# Substitutions in a nanobody designed against the thioesterase THEM4

Target, a bacterial acyl-coenzyme A thioesterase THEM4: MESSFECRDDYEGYPGQLHGGVIAMLLDGVMTNCLFATGRVAVTAELGIRYLHPVRTNVPALVRARVERARTRLQIVVAELIQDGKVKARASAKFLEASKPRSPQAPKPKAPSVNG

Starting nanobody: QVQLQESGGGLVQAGGSLRLSCAASGRTSSLNQMGWFRQAPGKEREFVATIFIGIGQTYYTDSVKGRFTISRDNAKNTVYLQMNSLKPDDTAVYYCAAVNVKRYSGDLLDLFDYWGQGTQVTVSS

Structure prediction before any mutation:
Amino acid sequence: MESSFECRDDYEGYPGQLHGGVIAMLLDGVMTNCLFATGRVAVTAELGIRYLHPVRTNVPALVRARVERARTRLQIVVAELIQDGKVKARASAKFLEASKPRSPQAPKPKAPSVNG
Amino acid sequence: QVQLQESGGGLVQAGGSLRLSCAASGRTSSLNQMGWFRQAPGKEREFVATIFIGIGQTYYTDSVKGRFTISRDNAKNTVYLQMNSLKPDDTAVYYCAAVNVKRYSGDLLDLFDYWGQGTQVTVSS
């Protein structure tokens, strides 16, 4: 799973640097959507983030994720945020598969009201 | 408390384009993420694309990357899927889906709280 993010000034923490909370959302988002692409429904049980270098605003960032280890109900996913070919942050997450993937459903008919 | 209504589906020749719309109504202020899934006959639901409401970050399944674009109207609770260079394999019912911000890691059984009725997309060769 890969995605590009425009690191606009609106997302600053320190001047010229992307807010650490935004970095965390990007890394969690790419890992979660990595599982979506495999047809799995999973929830974050544990998230670890390592901030290696400042992420600059106004420089495009690439976020990417892959499944590192898959077990019956546990997925270990890793992600990186990259600018100018350099890894600026890393994440590792454990996801718990709570249930089988849900299928889209047709809208259910409304039950008749008791007074209907 | 959120209703999703898809529109813009139809019949199109291979190589053509369609734009799907998903209008959200009701208590939409708590929505965190909206997206598109599709289901072809006899197949399981397939993830297509998502957009995060706050930061606008987008994600795509590999088979549509570079051809499909998910976007959101800032003034409306409407999400779009621009589908270009359509292939017969894109034929499916396309469903809009949305996630509530109240979801937390401890209660994880339903990632997508709301679903639309679906819109048919048919790509002829």
């Amino acid at each position: 799973m890969e995605s590009s993010f425009e690191c606009r000034d609106d997302y600053e923490g320190y001047p010229g640097q992307l807010h650490g909370g935004v970095i965390a959302m990007l890394l969690d988002g790419v890992m979660t959507n990595c599982l979506f692409a495999t047809g799995r429904v999973a929830v974050t049980a544990e998230l670890g983030i390592r901030y290696l270098h400042p992420v600059r605003t106004n420089v495009p960032a690439l976020v990417r994720a892959r499944v590192e280890r898959a077990r019956t109900r546990l997925q270990i996913v890793v992600a990186e945020l990259i600018q100018d070919g350099k890894v600026k942050a890393r994440a590792s997450a454990k996801f718990l598969e709570a249930s089988k993937p849900r299928s889209p459903q047709a809208p259910k008919p409304k039950a008749p009201s008791v007074n209907g | 408390q959120v209703q999703l209504q898809e529109s813009g589906g139809g019949l199109v020749q291979a190589g053509g384009s369609l734009r799907l719309s998903c209008a959200a109504s009701g208590r939409t202020s708590s929505l965190n993420q909206m997206g598109w899934f599709r289901q072809a006959p006899g197949k399981e639901r397939e993830f297509v694309a998502t957009i995060f409401i706050g930061i606008g970050q987008t994600y795509y399944t590999d088979s549509v990357k570079g051809r499909f674009t998910i976007s959101r109207d800032n003034a409306k609770n409407t999400v779009y899927l621009q589908m270009n260079s359509l292939k017969p394999d894109d034929t499916a019912v396309y469903y809009c889906a949305a996630v509530n911000v109240k979801r937390y890691s401890g209660d994880l059984l339903d990632l997508f709280d709301y679903w639309g009725q679906g819109t048919q997309v048919t790509v002829s060769s």

The site comprised the target's M25–A37 helix, its N-terminal strand (M1–F5), and a loop and strand spanning R40–T44. The nanobody's CDR2 covered the N-terminal strand and adjoining helix, while CDR3 and framework F47 lay near target F36. Nanobody numbering is sequential. All structures and binding outcomes here came from computation, and none was measured. Each round modified the parent sequence, the best design up to that point, and was judged against it.

## Round 1: T50→H/Y59→H/L108→M

This variant was expected to be a weaker binder. In the parent, T50 hydrogen-bonded to target N33, Y59 lay across the target helix and N-terminal strand, and L108 touched target V43. The variant could not be placed reliably, leaving the cause unresolved.

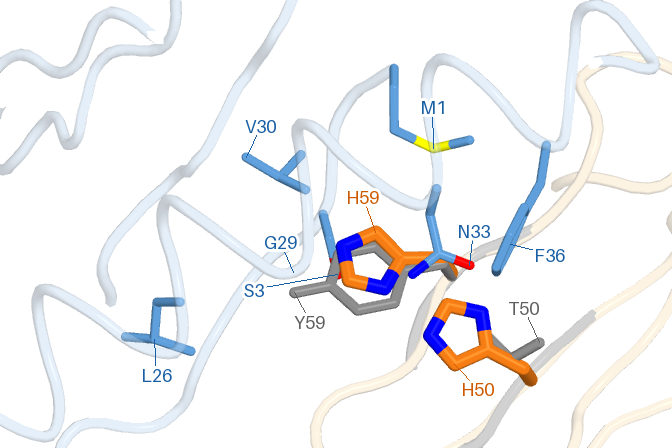
Y59→H and T50→H overlaid on the parent pose near target S3, V30 and N33, with old side chains gray, new ones orange and target residues blue. These views use one predicted model apiece and draw its polar contacts as dashes; the text follows the consensus of the predictions, so the two can differ.

## Round 2: F52→L/L108→R/D110→N

These substitutions were expected to make a stronger binder, and became the parent sequence. The pose shifted. In CDR3, N110 hydrogen-bonded to and packed against target T32, replacing the salt bridge from D110 to target R102, and L109 reached target T44. L52 and R108 only grazed the target. The T32 contact may have helped, although no substitution was tested separately.

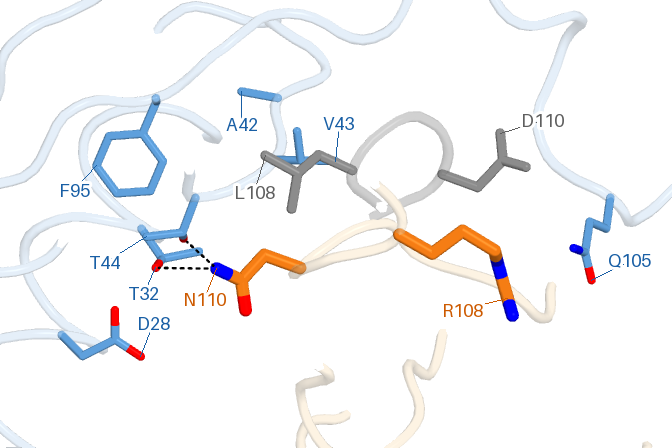
D110→N and L108→R near target T32, V43 and T44, with the old binder overlaid on the new pose.

## Round 3: T50→I

A much weaker binder was expected from this single CDR2 substitution, and no reliable pose emerged. Isoleucine keeps threonine's branching but is larger and lacks its hydroxyl, suggesting that the hydrogen bond to target N33, the small size, or both mattered.

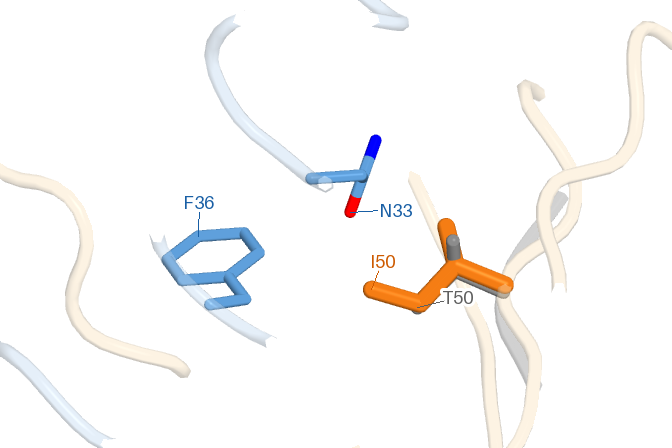
T50→I beside target N33 and F36.

## Round 4: T50→L/L52→F/D113→K

The variant was expected to bind far more weakly and had no dependable pose. Leucine likewise removed the hydroxyl that bonded to target N33, a plausible cause. The parent's L52 had only brushed the target, and D113 had no stable contact.

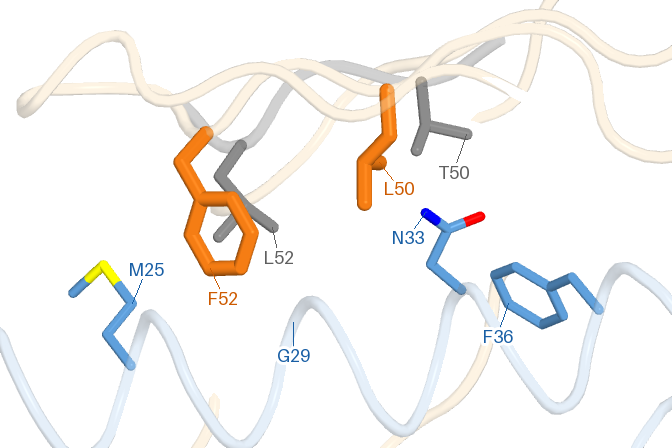
L52→F and T50→L near target M25, G29 and N33.

## Round 5: T58→D/N110→M/D113→F

This combination was expected to be a much weaker binder. Methionine could not reproduce the hydrogen bond from N110 to target T32, and T58 had bonded to target S3 through its backbone. Without a credible pose, the loss could not be assigned.

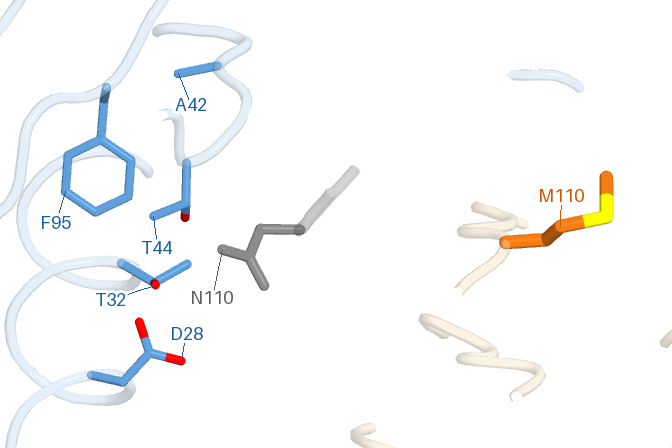
N110→M overlaid on the parent pose near target T32, A42 and T44.

## Round 6: Y59→N/K102→T/N110→M

Much weaker binding was expected, and the model found no trustworthy placement. Asparagine removed the ring that spanned target M1, S3, G29, V30 and N33, while methionine again displaced the polar N110. K102 had made no lasting contact.

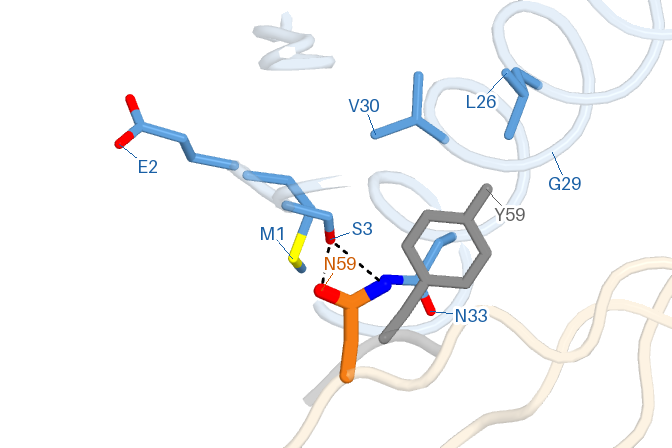
Y59→N near target M1, S3, G29, V30 and N33.

## Round 7: Y59→F/N110→Q/L111→R

The resulting design was expected to be a stronger binder and became the parent sequence. F59 retained tyrosine's packing while losing its hydrogen bonds to the backbone of target L26 and V30, so the hydroxyl appeared dispensable. In a shifted pose, the longer Q110 packed against target T32, L35, F36 and F95, hydrogen-bonded to T44 and paired with the A42 backbone.

The nanobody's R108 also formed a backbone hydrogen bond with target T44, and R111 kept leucine's contact with target V41. Closer engagement by CDR3 plausibly outweighed the hydrogen bonds lost in CDR2, but individual contributions were not separated.

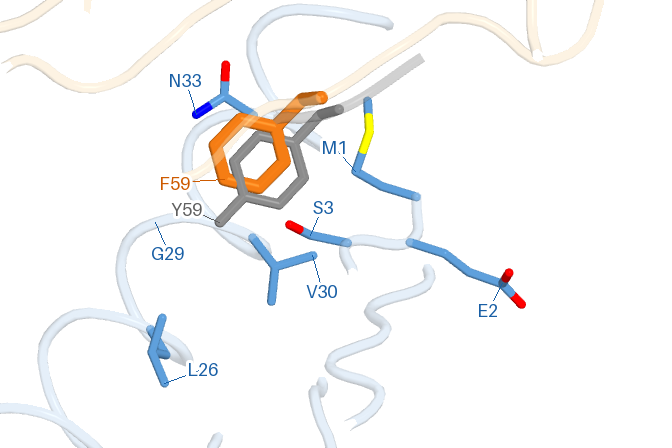
Y59→F near target L26, G29, V30 and N33.

## Round 8: T50→N/F59→L/R108→V

A far weaker binder was expected, with no convincing pose. The substitutions altered the partner of target N33, removed the ring over the target helix and shortened the side chain against target T44. Keeping position 50 polar was insufficient in this combination.

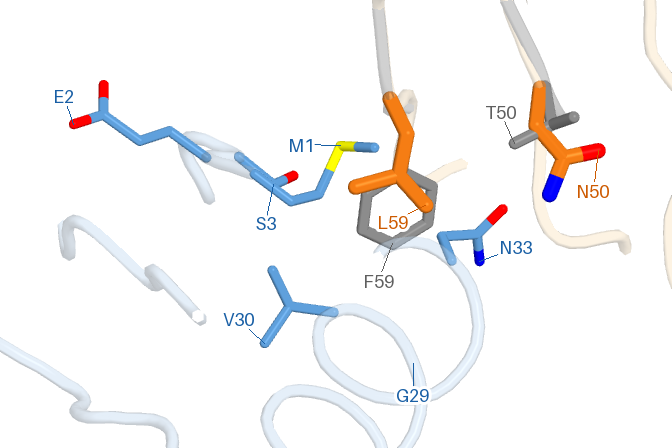
F59→L and T50→N overlaid on the parent pose near target G29, V30 and N33.

## Round 9: Q57→M

Methionine at this CDR2 position was expected to give a stronger binder and was carried forward. Glutamine had packed against target S3 and L26 and hydrogen-bonded to the L26 backbone. Methionine gave up that bond, kept the packing and reached target V63, suggesting that a flexible nonpolar chain better suited this hydrophobic patch.

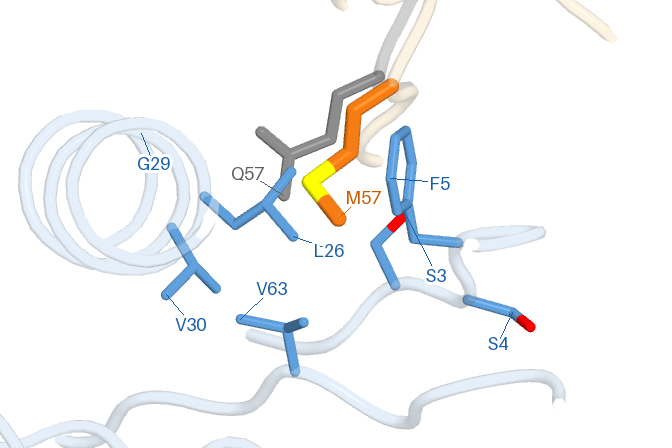
Q57→M near target S3, L26 and V63.

## Round 10: I55→L/T58→V/L109→G

This design was expected to be a much weaker binder. L55 added target M25 and L26 to isoleucine's contacts with F5 and Y11, and V58 kept the backbone bond to target S3. However, G109 lost leucine's packing on target V41 and V43, and R108 lost its backbone bond to target T44. Removing a hydrophobic side chain and adding flexibility may have loosened CDR3.

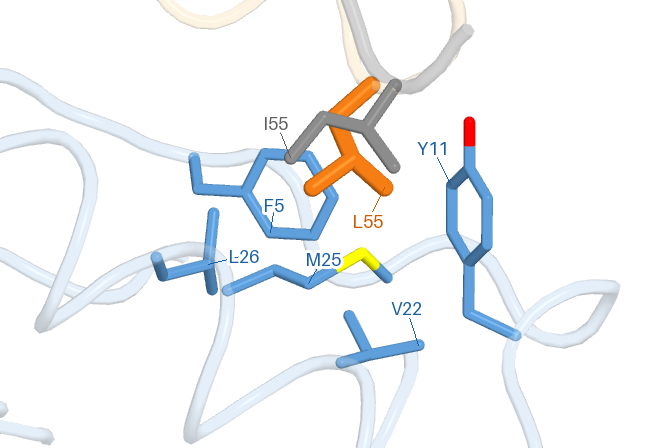
I55→L near target F5, Y11, M25 and L26.

## Round 11: F59→V/R111→S/F112→Y

Binding was expected to be far weaker. V59 retained only target M1 from the ring's broad footprint, the pose moved, and T50 lost its bond to target N33. S111 remained peripheral and Y112 still met target F36, making the missing ring the likeliest explanation.

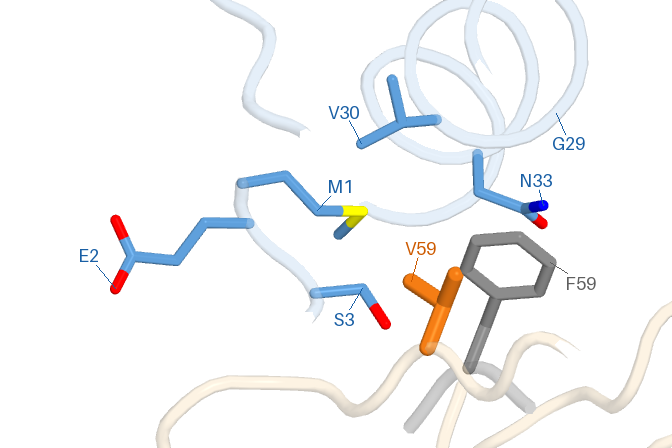
F59→V near target M1, G29, V30 and N33.

## Round 12: R108→N

The single substitution was expected to yield a weaker binder. N108 preserved the backbone pairing with target T44 and added a hydrogen bond to it, but lost arginine's packing there. The long side chain apparently contributed more than the new bond.

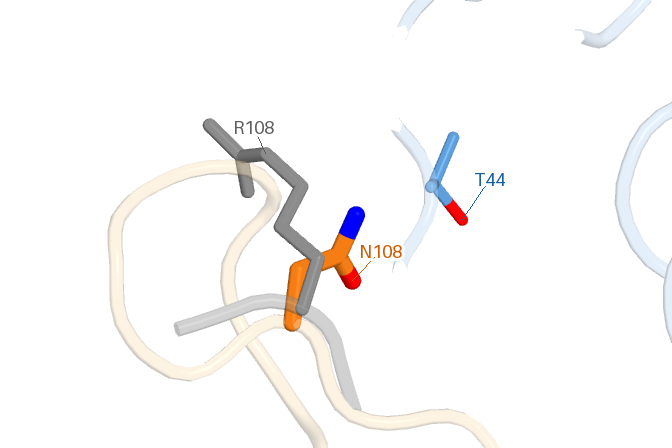
R108→N beside target T44.

## Round 13: I55→F/D107→G/Q110→N

The variant was expected to be a comparable binder, and the parent was retained. F55 extended its packing to target V22, M25 and L26, and G107 gained a backbone bond to target T44. The shorter N110 kept glutamine's hydrogen bonds but no longer reached target F95, while F59 lost target G29. Gains and losses may have cancelled.

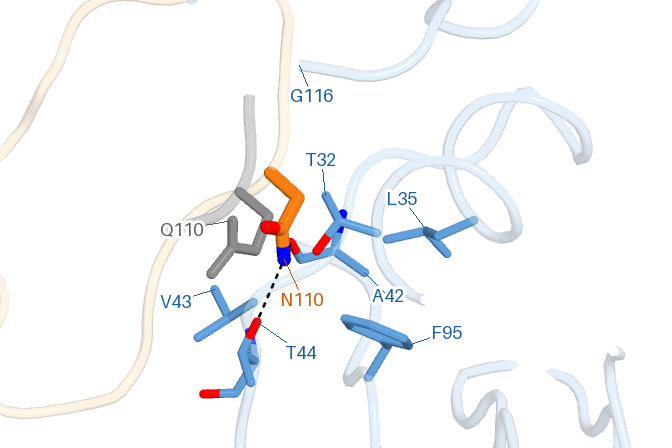
Q110→N near target T32, A42, T44 and F95.

## Round 14: I55→V/F59→H/R108→T

A much weaker binder was expected from these substitutions. In an altered pose, H59 touched only target M1, T108 lost the pairing with target T44, and V55 exchanged target Y11 for M25. Histidine's smaller, polar ring seemed a poor replacement for phenylalanine, although both loops lost contacts.

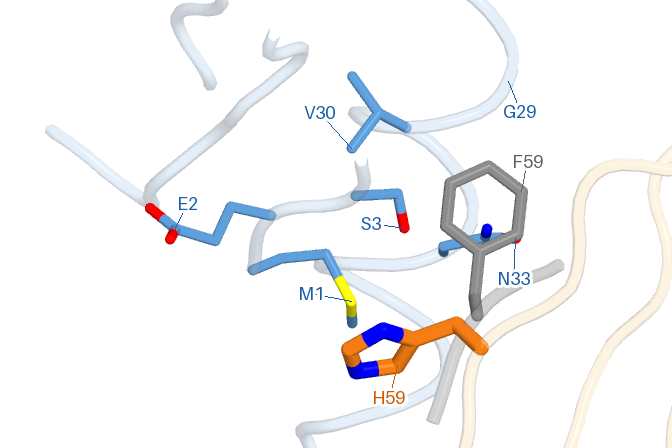
F59→H near target M1, G29, V30 and N33.

## Round 15: M57→I/F59→T/R108→T

This variant was expected to bind far more weakly. The pose shifted, with I57 leaving target S3 and V63 for G29 and V30, and T108 leaving target T44. I57 and T59 hydrogen-bonded to target N33, but T50 no longer did, and I55 lost target F5 and Y11. The new bonds apparently could not compensate.

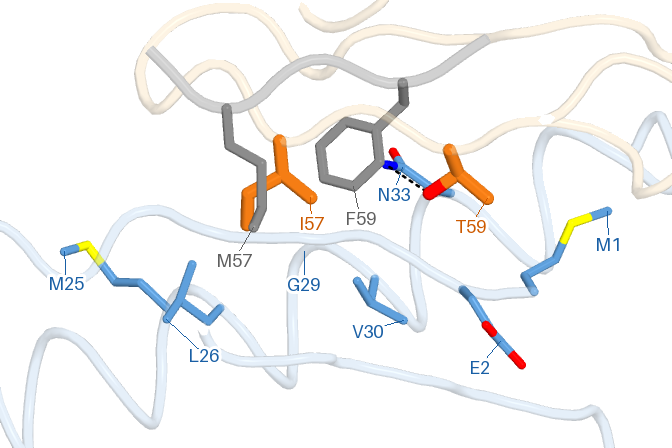
M57→I and F59→T near target L26, G29, V30 and N33.

## Round 16: L109→F/Q110→I/F112→Y

These CDR3 substitutions were expected to produce a weaker binder. F109 and Y112 kept their predecessors' contacts. I110 preserved the packing and the backbone pairing with target A42, but could not replace glutamine's bond to target T44. That loss, or a pose shift that broke the bond from T50 to target N33, may have been responsible.

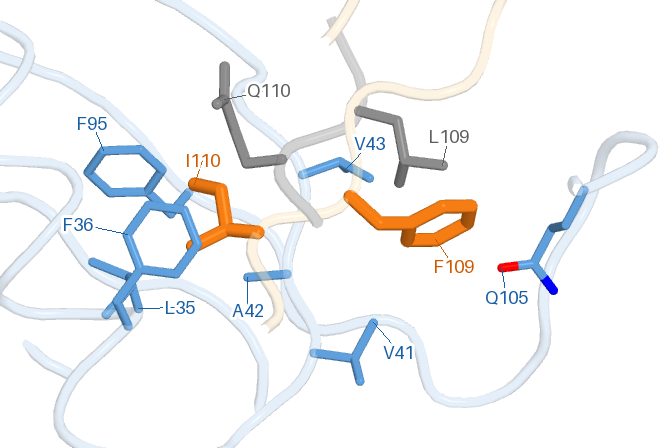
Q110→I and L109→F near target L35, F36, V41 and V43.

## Round 17: T50→H/I55→P/F112→Y

The design was expected to be a much weaker binder and could not be positioned reliably. Histidine put a bulky ring in place of the threonine facing target N33, and proline constrained the loop where I55 had met target F5 and Y11. Either could have disrupted CDR2, and the effect of Y112 was unresolved.

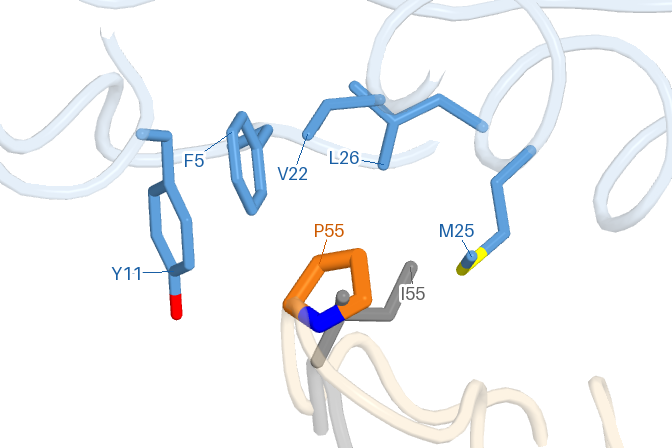
I55→P near target F5, Y11 and L26.

## Final design and target preferences

The best design, from round 9, carried F52→L/Q57→M/Y59→F/L108→R/D110→Q/L111→R. It had a confidently modelled interface and was expected to be a much stronger binder than the starting nanobody.

Final nanobody: QVQLQESGGGLVQAGGSLRLSCAASGRTSSLNQMGWFRQAPGKEREFVATILIGIGMTFYTDSVKGRFTISRDNAKNTVYLQMNSLKPDDTAVYYCAAVNVKRYSGDRLQRFDYWGQGTQVTVSS

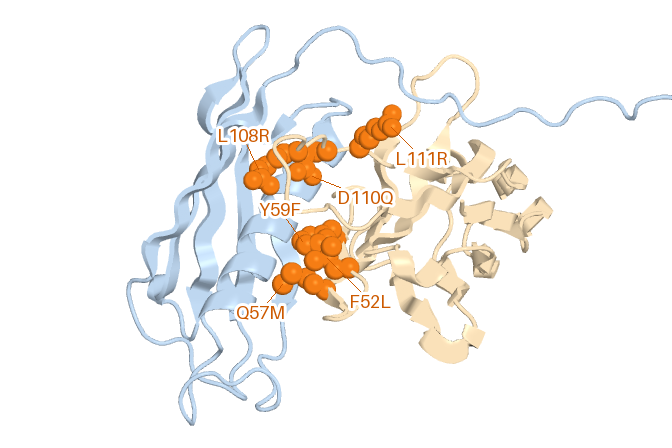
The final complex, with the target pale blue, the nanobody pale orange and side chains differing from the start as orange spheres.

In CDR2, the predictions favored threonine at 50 to hydrogen-bond with target N33, methionine at 57 against target L26 and V63, and phenylalanine or tyrosine at 59 across target G29 and V30. Position 55, facing target F5 and Y11, accommodated isoleucine or, in one combination, phenylalanine.

In CDR3, they favored a long arginine at 108 against target T44, a hydrophobic residue at 109 over target V41 and V43, and an amide at 110 that both packed and hydrogen-bonded near target T32 and T44. The nanobody's F47 and F112 covered target F36.

The predictions disfavored replacing T50, shrinking the ring at 59, shortening R108, placing glycine at 109 and making 110 nonpolar. Of these, only T50→I and R108→N were tested alone, so the remaining cautions were inferred from combinations.